# Fitting a nanobody to the helix and strand of Pcc1

How does a protein grip a surface that is greasy, charged and partly backbone? Our site on the transcription factor Pcc1, from unclassified Candidatus Micrarchaeota, poses that problem: a helix carrying leucines and arginines lies beside a β-strand. Our binder is a nanobody.

The target sequence: MKAVIETGFANANAAKKALSVMKTTSPKAEDEDDSAAVKRAEVTFSCKGSSLHCVVSAKDFTALRARVTSLLRDLRVVYDAAEAAQGN

The starting nanobody: QVQLQESGGGLVQAGGSLRLSCAASGNILSDSFIGWYRQAPGKEREFVAGIYGVFTIYADSVKGRFTISRDNAKNTVYLQMNSLKPEDTAVYYCAAFDIDDDNDYWGQGTQVTVSS

Predicted complex (target, then binder):
């Protein structure tokens, strides 16, 4: 199952900074042997223009909802920080 | 406490468009997830699209054809469905939940039928 999370930032530079933060702060099992977190869902981040895209892949609806919900909490924090940095 | 009412379903030919509405009553907060789910006869319910604050979420199967939007003044969420296909035929449900809470609210559903 796949879902795409989308949001627009003030400009392309803001979106790229948010992408960098998400890649750094998102739980990733690369340095940890935490194969359970990797097996529940895969997440890919990318930018196009001023938009950030997150593609979430999971084996079932419960895992998809859990991972999307976790990402939305993190994205809300990153988005609010980016808005604050723009003087908004 | 929260009640959701779907509208806008109906019969449409393939390639056509429909706009679904989900009117919310009660205390839906701006930080609630509001989404659309669908269930075809003999199939499991599946996620279609959702909105959470400034974030939009789409199932891969509908991305590029469906657009979710919100009118906060009317406390209503819309699903614009374009380029409809027979496989989009289902009962469409609106649902809401707080992202930090397990309380889910569901509408009664609206039928969408896409004829070839």
């Amino acid at each position: 199952m796949k879902a795409v999370i989308e949001t627009g930032f003030a400009n392309a530079n803001a979106a790229k900074k948010a992408l960098s933060v998400m890649k750094t702060t998102s739980p990733k099992a690369e340095d940890e042997d935490d194969s359970a977190a990797v097996k529940r869902a895969e997440v890919t981040f990318s930018c196009k223009g001023s938009s950030l895209h997150c593609v979430v892949s999971a084996k079932d609806f419960t895992a998809l909802r859990a991972r999307v919900t976790s990402l939305l909490r993190d994205l809300r924090v990153v988005y609010d920080a980016a808005e604050a940095a723009q003087g908004n | 406490q929260v009640q959701l009412q779907e509208s806008g379903g109906g019969l449409v030919q393939a390639g056509g468009s429909l706009r679904l509405s989900c009117a919310a009553s009660g205390n839906i907060l701006s930080d609630s997830f509001i989404g659309w789910y669908r269930q075809a006869p003999g199939k499991e319910r599946e996620f279609v699209a959702g909105i959470y604050g400034v974030f939009t979420i789409y199932a891969d199967s509908v991305k590029g054809r469906f657009t979710i939007s919100r009118d906060n003044a009317k406390n209503t969420v819309y699903l614009q469905m374009n380029s409809l296909k027979p496989e989009d035929t289902a009962v469409y449900y609106c649902a809401a939940f707080d992202i930090d809470d397990d309380n889910d609210y569901w509408g009664q559903g609206t039928q969408v039928t896409v004829s070839s």

Numbering runs sequentially along each chain, rather than by an antibody convention. Every structure here is predicted, and every verdict on binding is computed from those structures, not measured. A script chooses the substitutions, each time modifying the running best.

## 1. F33Y and D104E

Predicted engagement of the target by the F33Y, D104E variant wanes. In CDR1, Tyr33 rests against target Leu72, as phenylalanine did. In CDR3, Asp104 formed a salt bridge with target Arg65, which the longer glutamate only grazes. Either the added hydroxyl or the lost bridge could be responsible, and we keep the starting design.

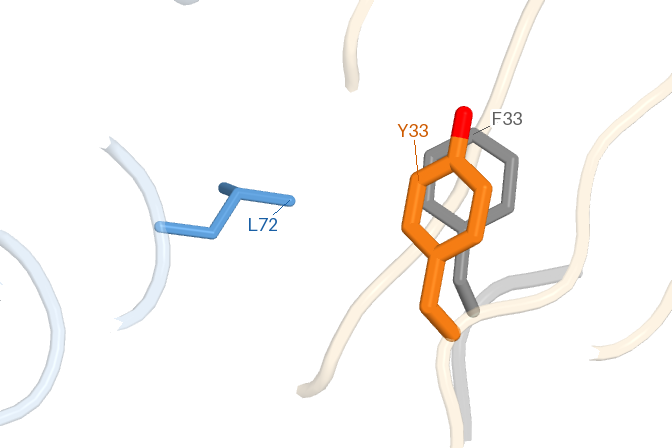
F33Y beside target Leu72, with the old side chain gray, the new one orange and target residues blue. Each close-up shows one of several predicted models, with close polar atoms joined by dashes; the description keeps to bonds found in a majority of the models.

## 2. F55Y and D104Q

In the model, F55Y with D104Q appears to compromise binding severely. Phe55 in CDR2 lay among target Ile5, Thr7, Leu72, Leu75, Arg76 and Tyr79, where a hydroxyl may be hard to accommodate. Glutamine also removes the charge that paired with target Arg65. The variant cannot be placed reliably, so both explanations are inferences.

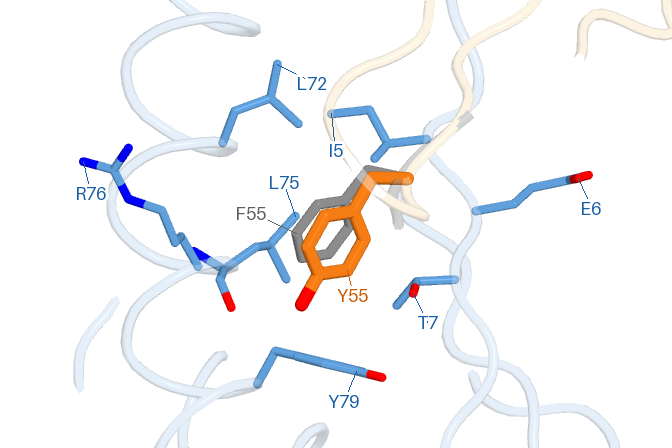
F55Y laid onto the earlier pose, near target Ile5, Leu72, Leu75 and Tyr79.

## 3. Y52R and Y58F

For Y52R with Y58F, the computed verdict is strongly detrimental. Tyr52 in CDR2 touched target Leu72 and hydrogen-bonded to Arg76, so arginine here would bring like charges together. Tyr58 bonded to target Val4 through its backbone, which phenylalanine could also do. That casts suspicion on position 52, but no dependable complex emerges to check it.

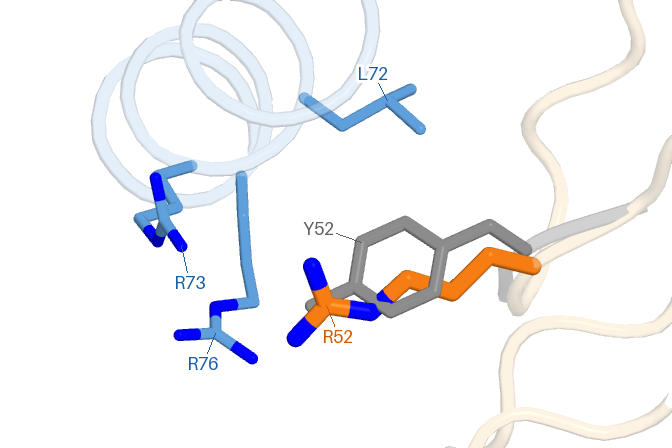
Y52R laid onto the earlier pose, near target Leu72, Arg73 and Arg76.

## 4. F33H

My reading of the prediction is that F33H greatly weakens binding. His33 still meets target Leu72, and framework Phe47 even gains contact with target Ala3. The likely problem is the character of the ring: a smaller, polar imidazole makes a poorer partner for leucine.

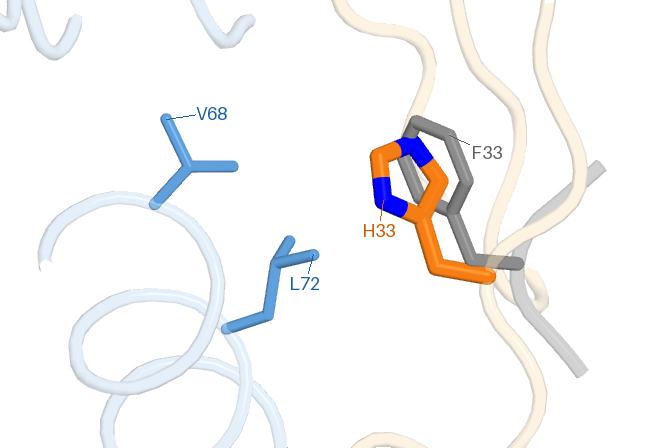
F33H beside target Val68 and Leu72.

## 5. Y52E and Y58K

With Y52E and Y58K, binding is expected to fall far below the running best. Both aromatic rings give way to flexible, charged side chains. Glutamate might pair with target Arg76, but would cover Leu72 poorly. With no trustworthy placement, we cannot tell whether the backbone bond from position 58 to target Val4 survives.

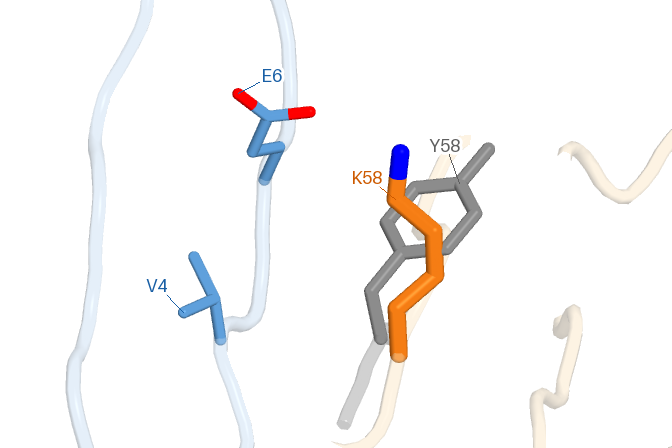
Y58K near target Val4 and Glu6.

## 6. D31I and D100E

We try D31I with D100E, and modelled binding drops sharply. Asp31 in CDR1 only brushed target Arg76, while Asp100 in CDR3 formed a salt bridge with Arg73. Losing one acid and lengthening another may spoil the match to these arginines, though the predicted arrangement is too uncertain to say.

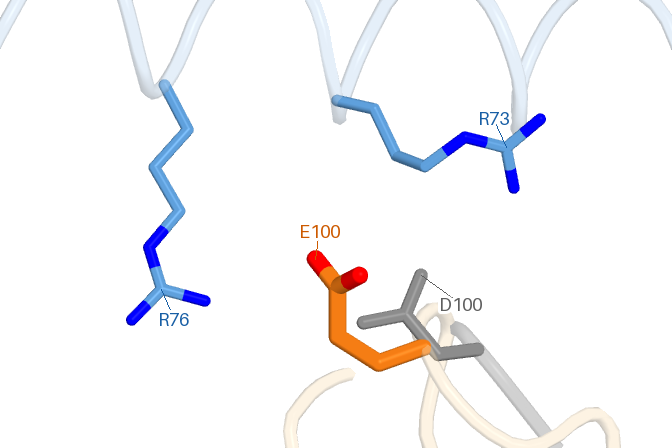
D100E near target Arg73 and Arg76.

## 7. I57V and I99L

Predicted engagement by the I57V, I99L variant intensifies. In CDR2, Val57 keeps target Ile5 and trades Leu72 for Val68. In CDR3, Leu99 retains target Thr69, Leu72 and the backbone hydrogen bond to Arg73, though it no longer nestles against that arginine. Both positions stay hydrophobic, so the gain plausibly reflects shape. The pair enters the running best together.

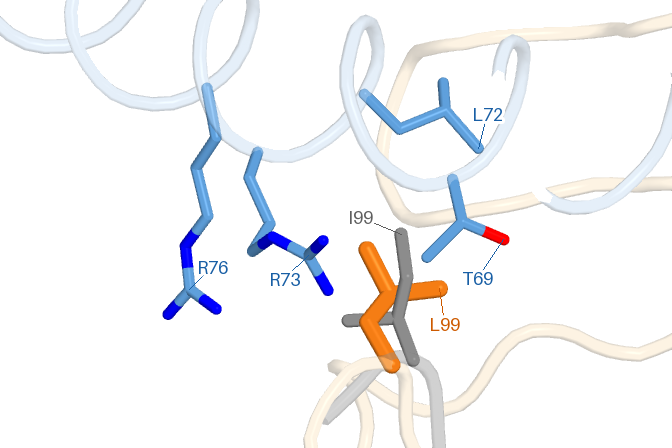
I99L beside target Thr69, Leu72, Arg73 and Arg76.

## 8. D104W

According to the model, D104W appears to damage binding badly, leaving no reliable complex. A bulky, neutral indole replaces the carboxylate that bridged to target Arg65. Since this substitution comes alone, it suggests that a small acid suits the position, although charge and size remain entangled.

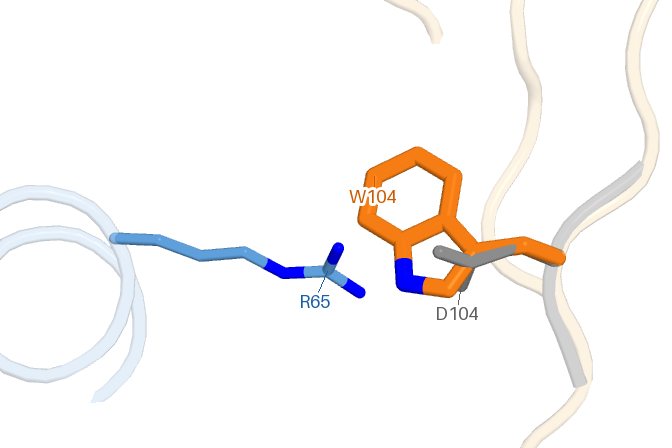
D104W laid onto the earlier pose, beside target Arg65.

## 9. F33Y and Y58F

The computed verdict on F33Y with Y58F is detrimental. Tyr33 stays against target Leu72, and Phe58 keeps the backbone bond to Val4. Elsewhere, binder Val57 gains target Leu72, while binder Val54 loses its backbone bond to Thr7. F33Y has now appeared in two setbacks, which fits a dislike of polarity there without isolating it.

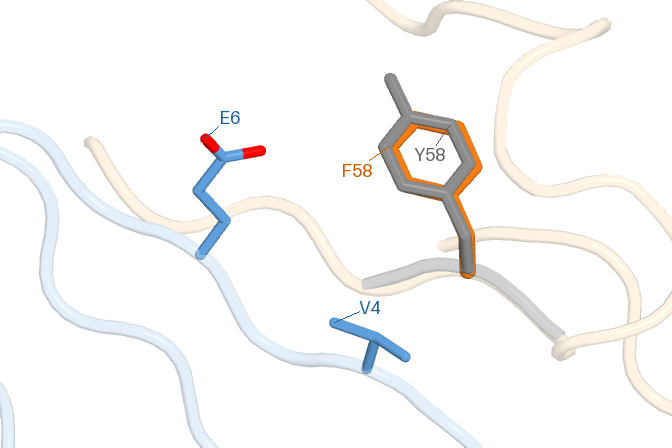
Y58F beside target Val4 and Glu6.

## 10. F55M and T56L

From the prediction, I expect that F55M with T56L strengthens binding. Met55 retains target Thr7, Leu72, Leu75 and Arg76, but gives up Ile5 and Tyr79. Leu56 preserves the backbone pairing with target Glu6. Binder Tyr58 now leans on Glu6, while Val54 loses its bond to Thr7. Flexible methionine may settle more comfortably between helix and strand, but either substitution could supply the gain. We carry both forward.

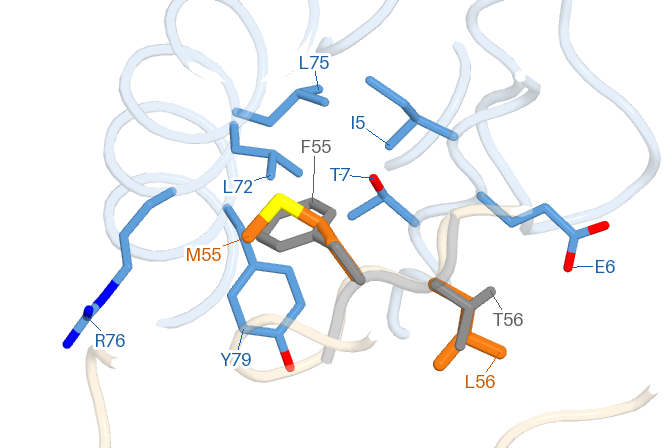
F55M and T56L near target Glu6, Thr7, Leu72, Leu75 and Arg76.

## 11. G53R

With G53R, binding is expected to increase relative to the running best. Gly53 in CDR2 had no lasting contact with the target. Arginine lies along target Arg76 and forms a salt bridge with Asp80. These gains apparently outweigh both the nearby like charge and the lost contact between binder Phe47 and target Phe61. Arg53 joins the running best.

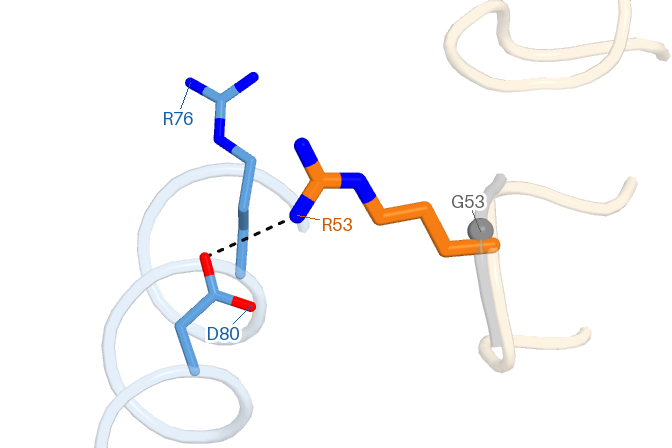
G53R beside target Arg76 and Asp80.

## 12. Y52E and L99E

We try Y52E with L99E, and modelled binding plunges. Glu52 does form a salt bridge with target Arg76, replacing tyrosine's hydrogen bond and packing. But Glu99 gives up leucine's hold on target Thr69, Leu72 and Arg73, and merely skims Arg76. Binder Tyr37, Val57 and Phe97 also lose target Phe61, Val68 and Arg65, respectively. A new ion pair seems poor compensation for so much nonpolar contact.

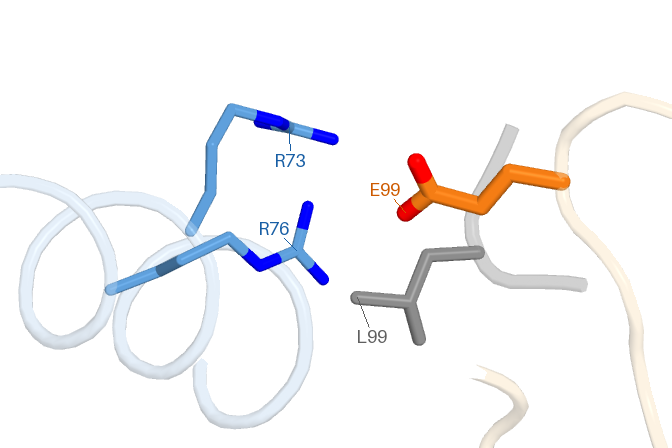
L99E near target Arg73 and Arg76, with the old binder laid onto the new pose.

## 13. L29I and S32Y

Predicted engagement by the L29I, S32Y variant is essentially unchanged. Neither CDR1 position makes sustained contact with the target, before or after, which probably explains the indifference. The running best stands.

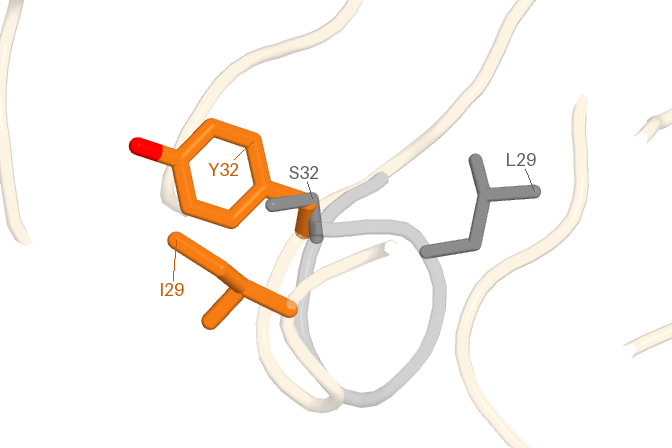
L29I and S32Y, with the old binder laid onto the new pose and no target residue close enough to draw.

## 14. L56P

In the model, L56P appears to compromise binding severely. The backbone pairing with target Glu6 disappears, and the nanobody sits differently, with Pro56 just brushing target Val77. Proline has no amide hydrogen and restricts the backbone, which would make it a poor partner for a strand edge.

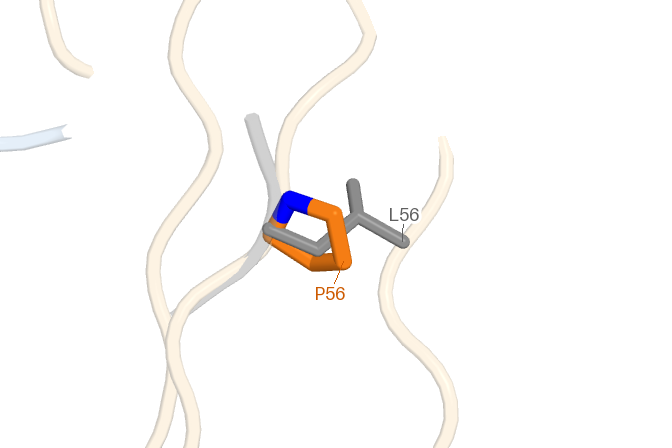
L56P, with the old binder laid onto the new pose and no target residue close enough to draw.

## 15. L56H

For L56H, the computed verdict is detrimental. Histidine keeps the backbone bond to target Glu6, just as leucine does. The side chain therefore seems to matter too, though the contacts do not show why.

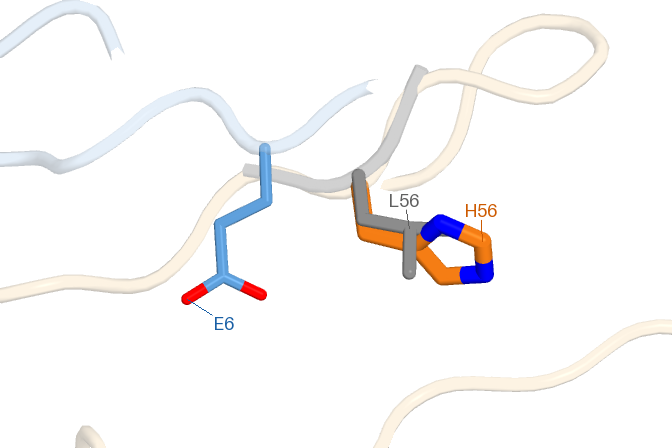
L56H beside target Glu6.

## 16. V54I and V57P

I take the prediction to mean that V54I with V57P greatly weakens binding. Val54 touched target Tyr79, and Val57 lay against Ile5 and Val68. No credible placement emerges. Proline is the natural suspect, since it falls between two residues that pair with the target strand, but isoleucine's extra bulk cannot be excluded.

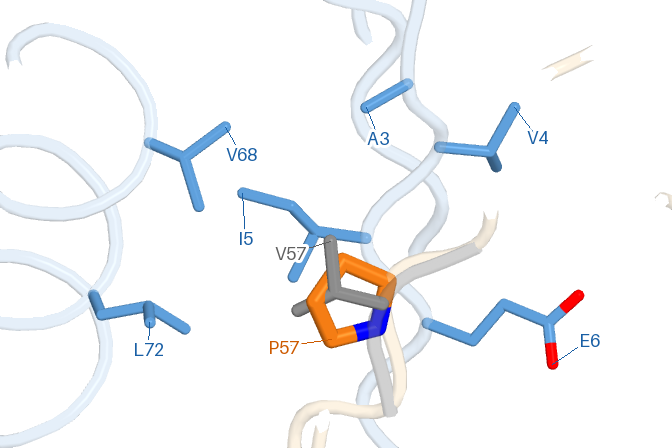
V57P laid onto the earlier pose, near target Ile5, Val68 and Leu72.

## 17. L56H and D104E

With L56H and D104E, binding is expected to decrease relative to the running best. His56 keeps the backbone bond to target Glu6, and this time Glu104 preserves the salt bridge with Arg65. L56H alone already brings a decline, so we learn little about glutamate.

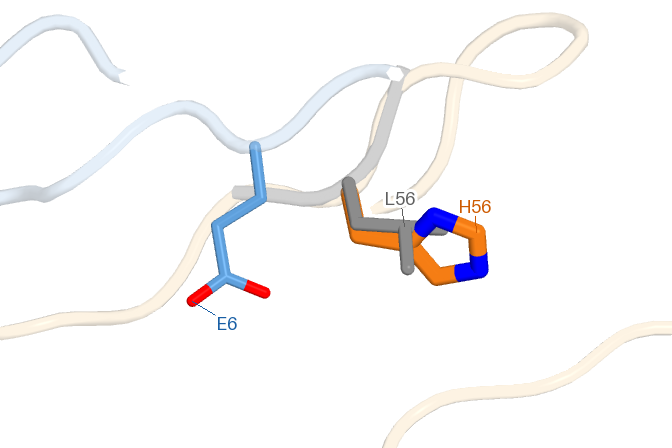
L56H beside target Glu6.

## What Pcc1 asks of a binder

The overall best is variant 11, carrying G53R, F55M, T56L, I57V and I99L. Its interface is confidently modelled, and its predicted binding is far better than the start's.

Its sequence: QVQLQESGGGLVQAGGSLRLSCAASGNILSDSFIGWYRQAPGKEREFVAGIYRVMLVYADSVKGRFTISRDNAKNTVYLQMNSLKPEDTAVYYCAAFDLDDDNDYWGQGTQVTVSS

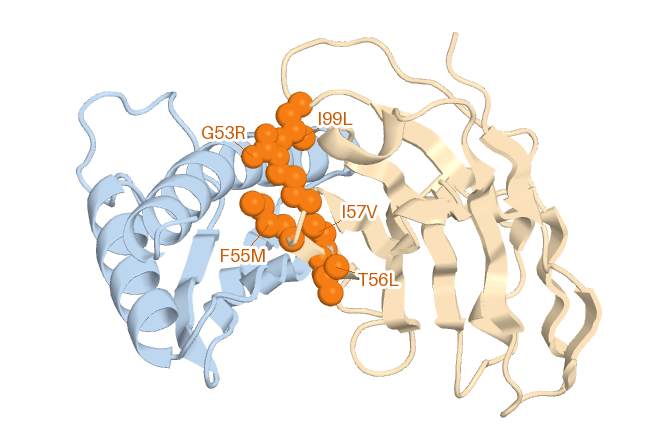
The final complex, with the target pale blue, the binder pale orange and side chains that differ from the start as orange spheres.

The predictions favor a binder that pairs with the target's strand, using the backbones of Leu56, Tyr58 and Asp60 against target Glu6, Val4 and Lys2. Binder Lys63 adds a salt bridge to Glu6.

Around target Leu72, they favor nonpolar side chains: Phe33, Met55 and Leu99, with Val57 against nearby Ile5 and Val68. Binder Tyr52 supplies a ring and a hydrogen bond to target Arg76. Around this core, they favor matched charges, with binder Arg53 reaching target Asp80, Asp100 meeting Arg73 and Arg76, and Asp104 meeting Arg65.

They argue against histidine at binder positions 33 and 56, proline in the pairing strand, and tryptophan at 104. Less certainly, because these substitutions come in pairs, they discourage added hydroxyls at 33 and 55 and charges at 52 and 99.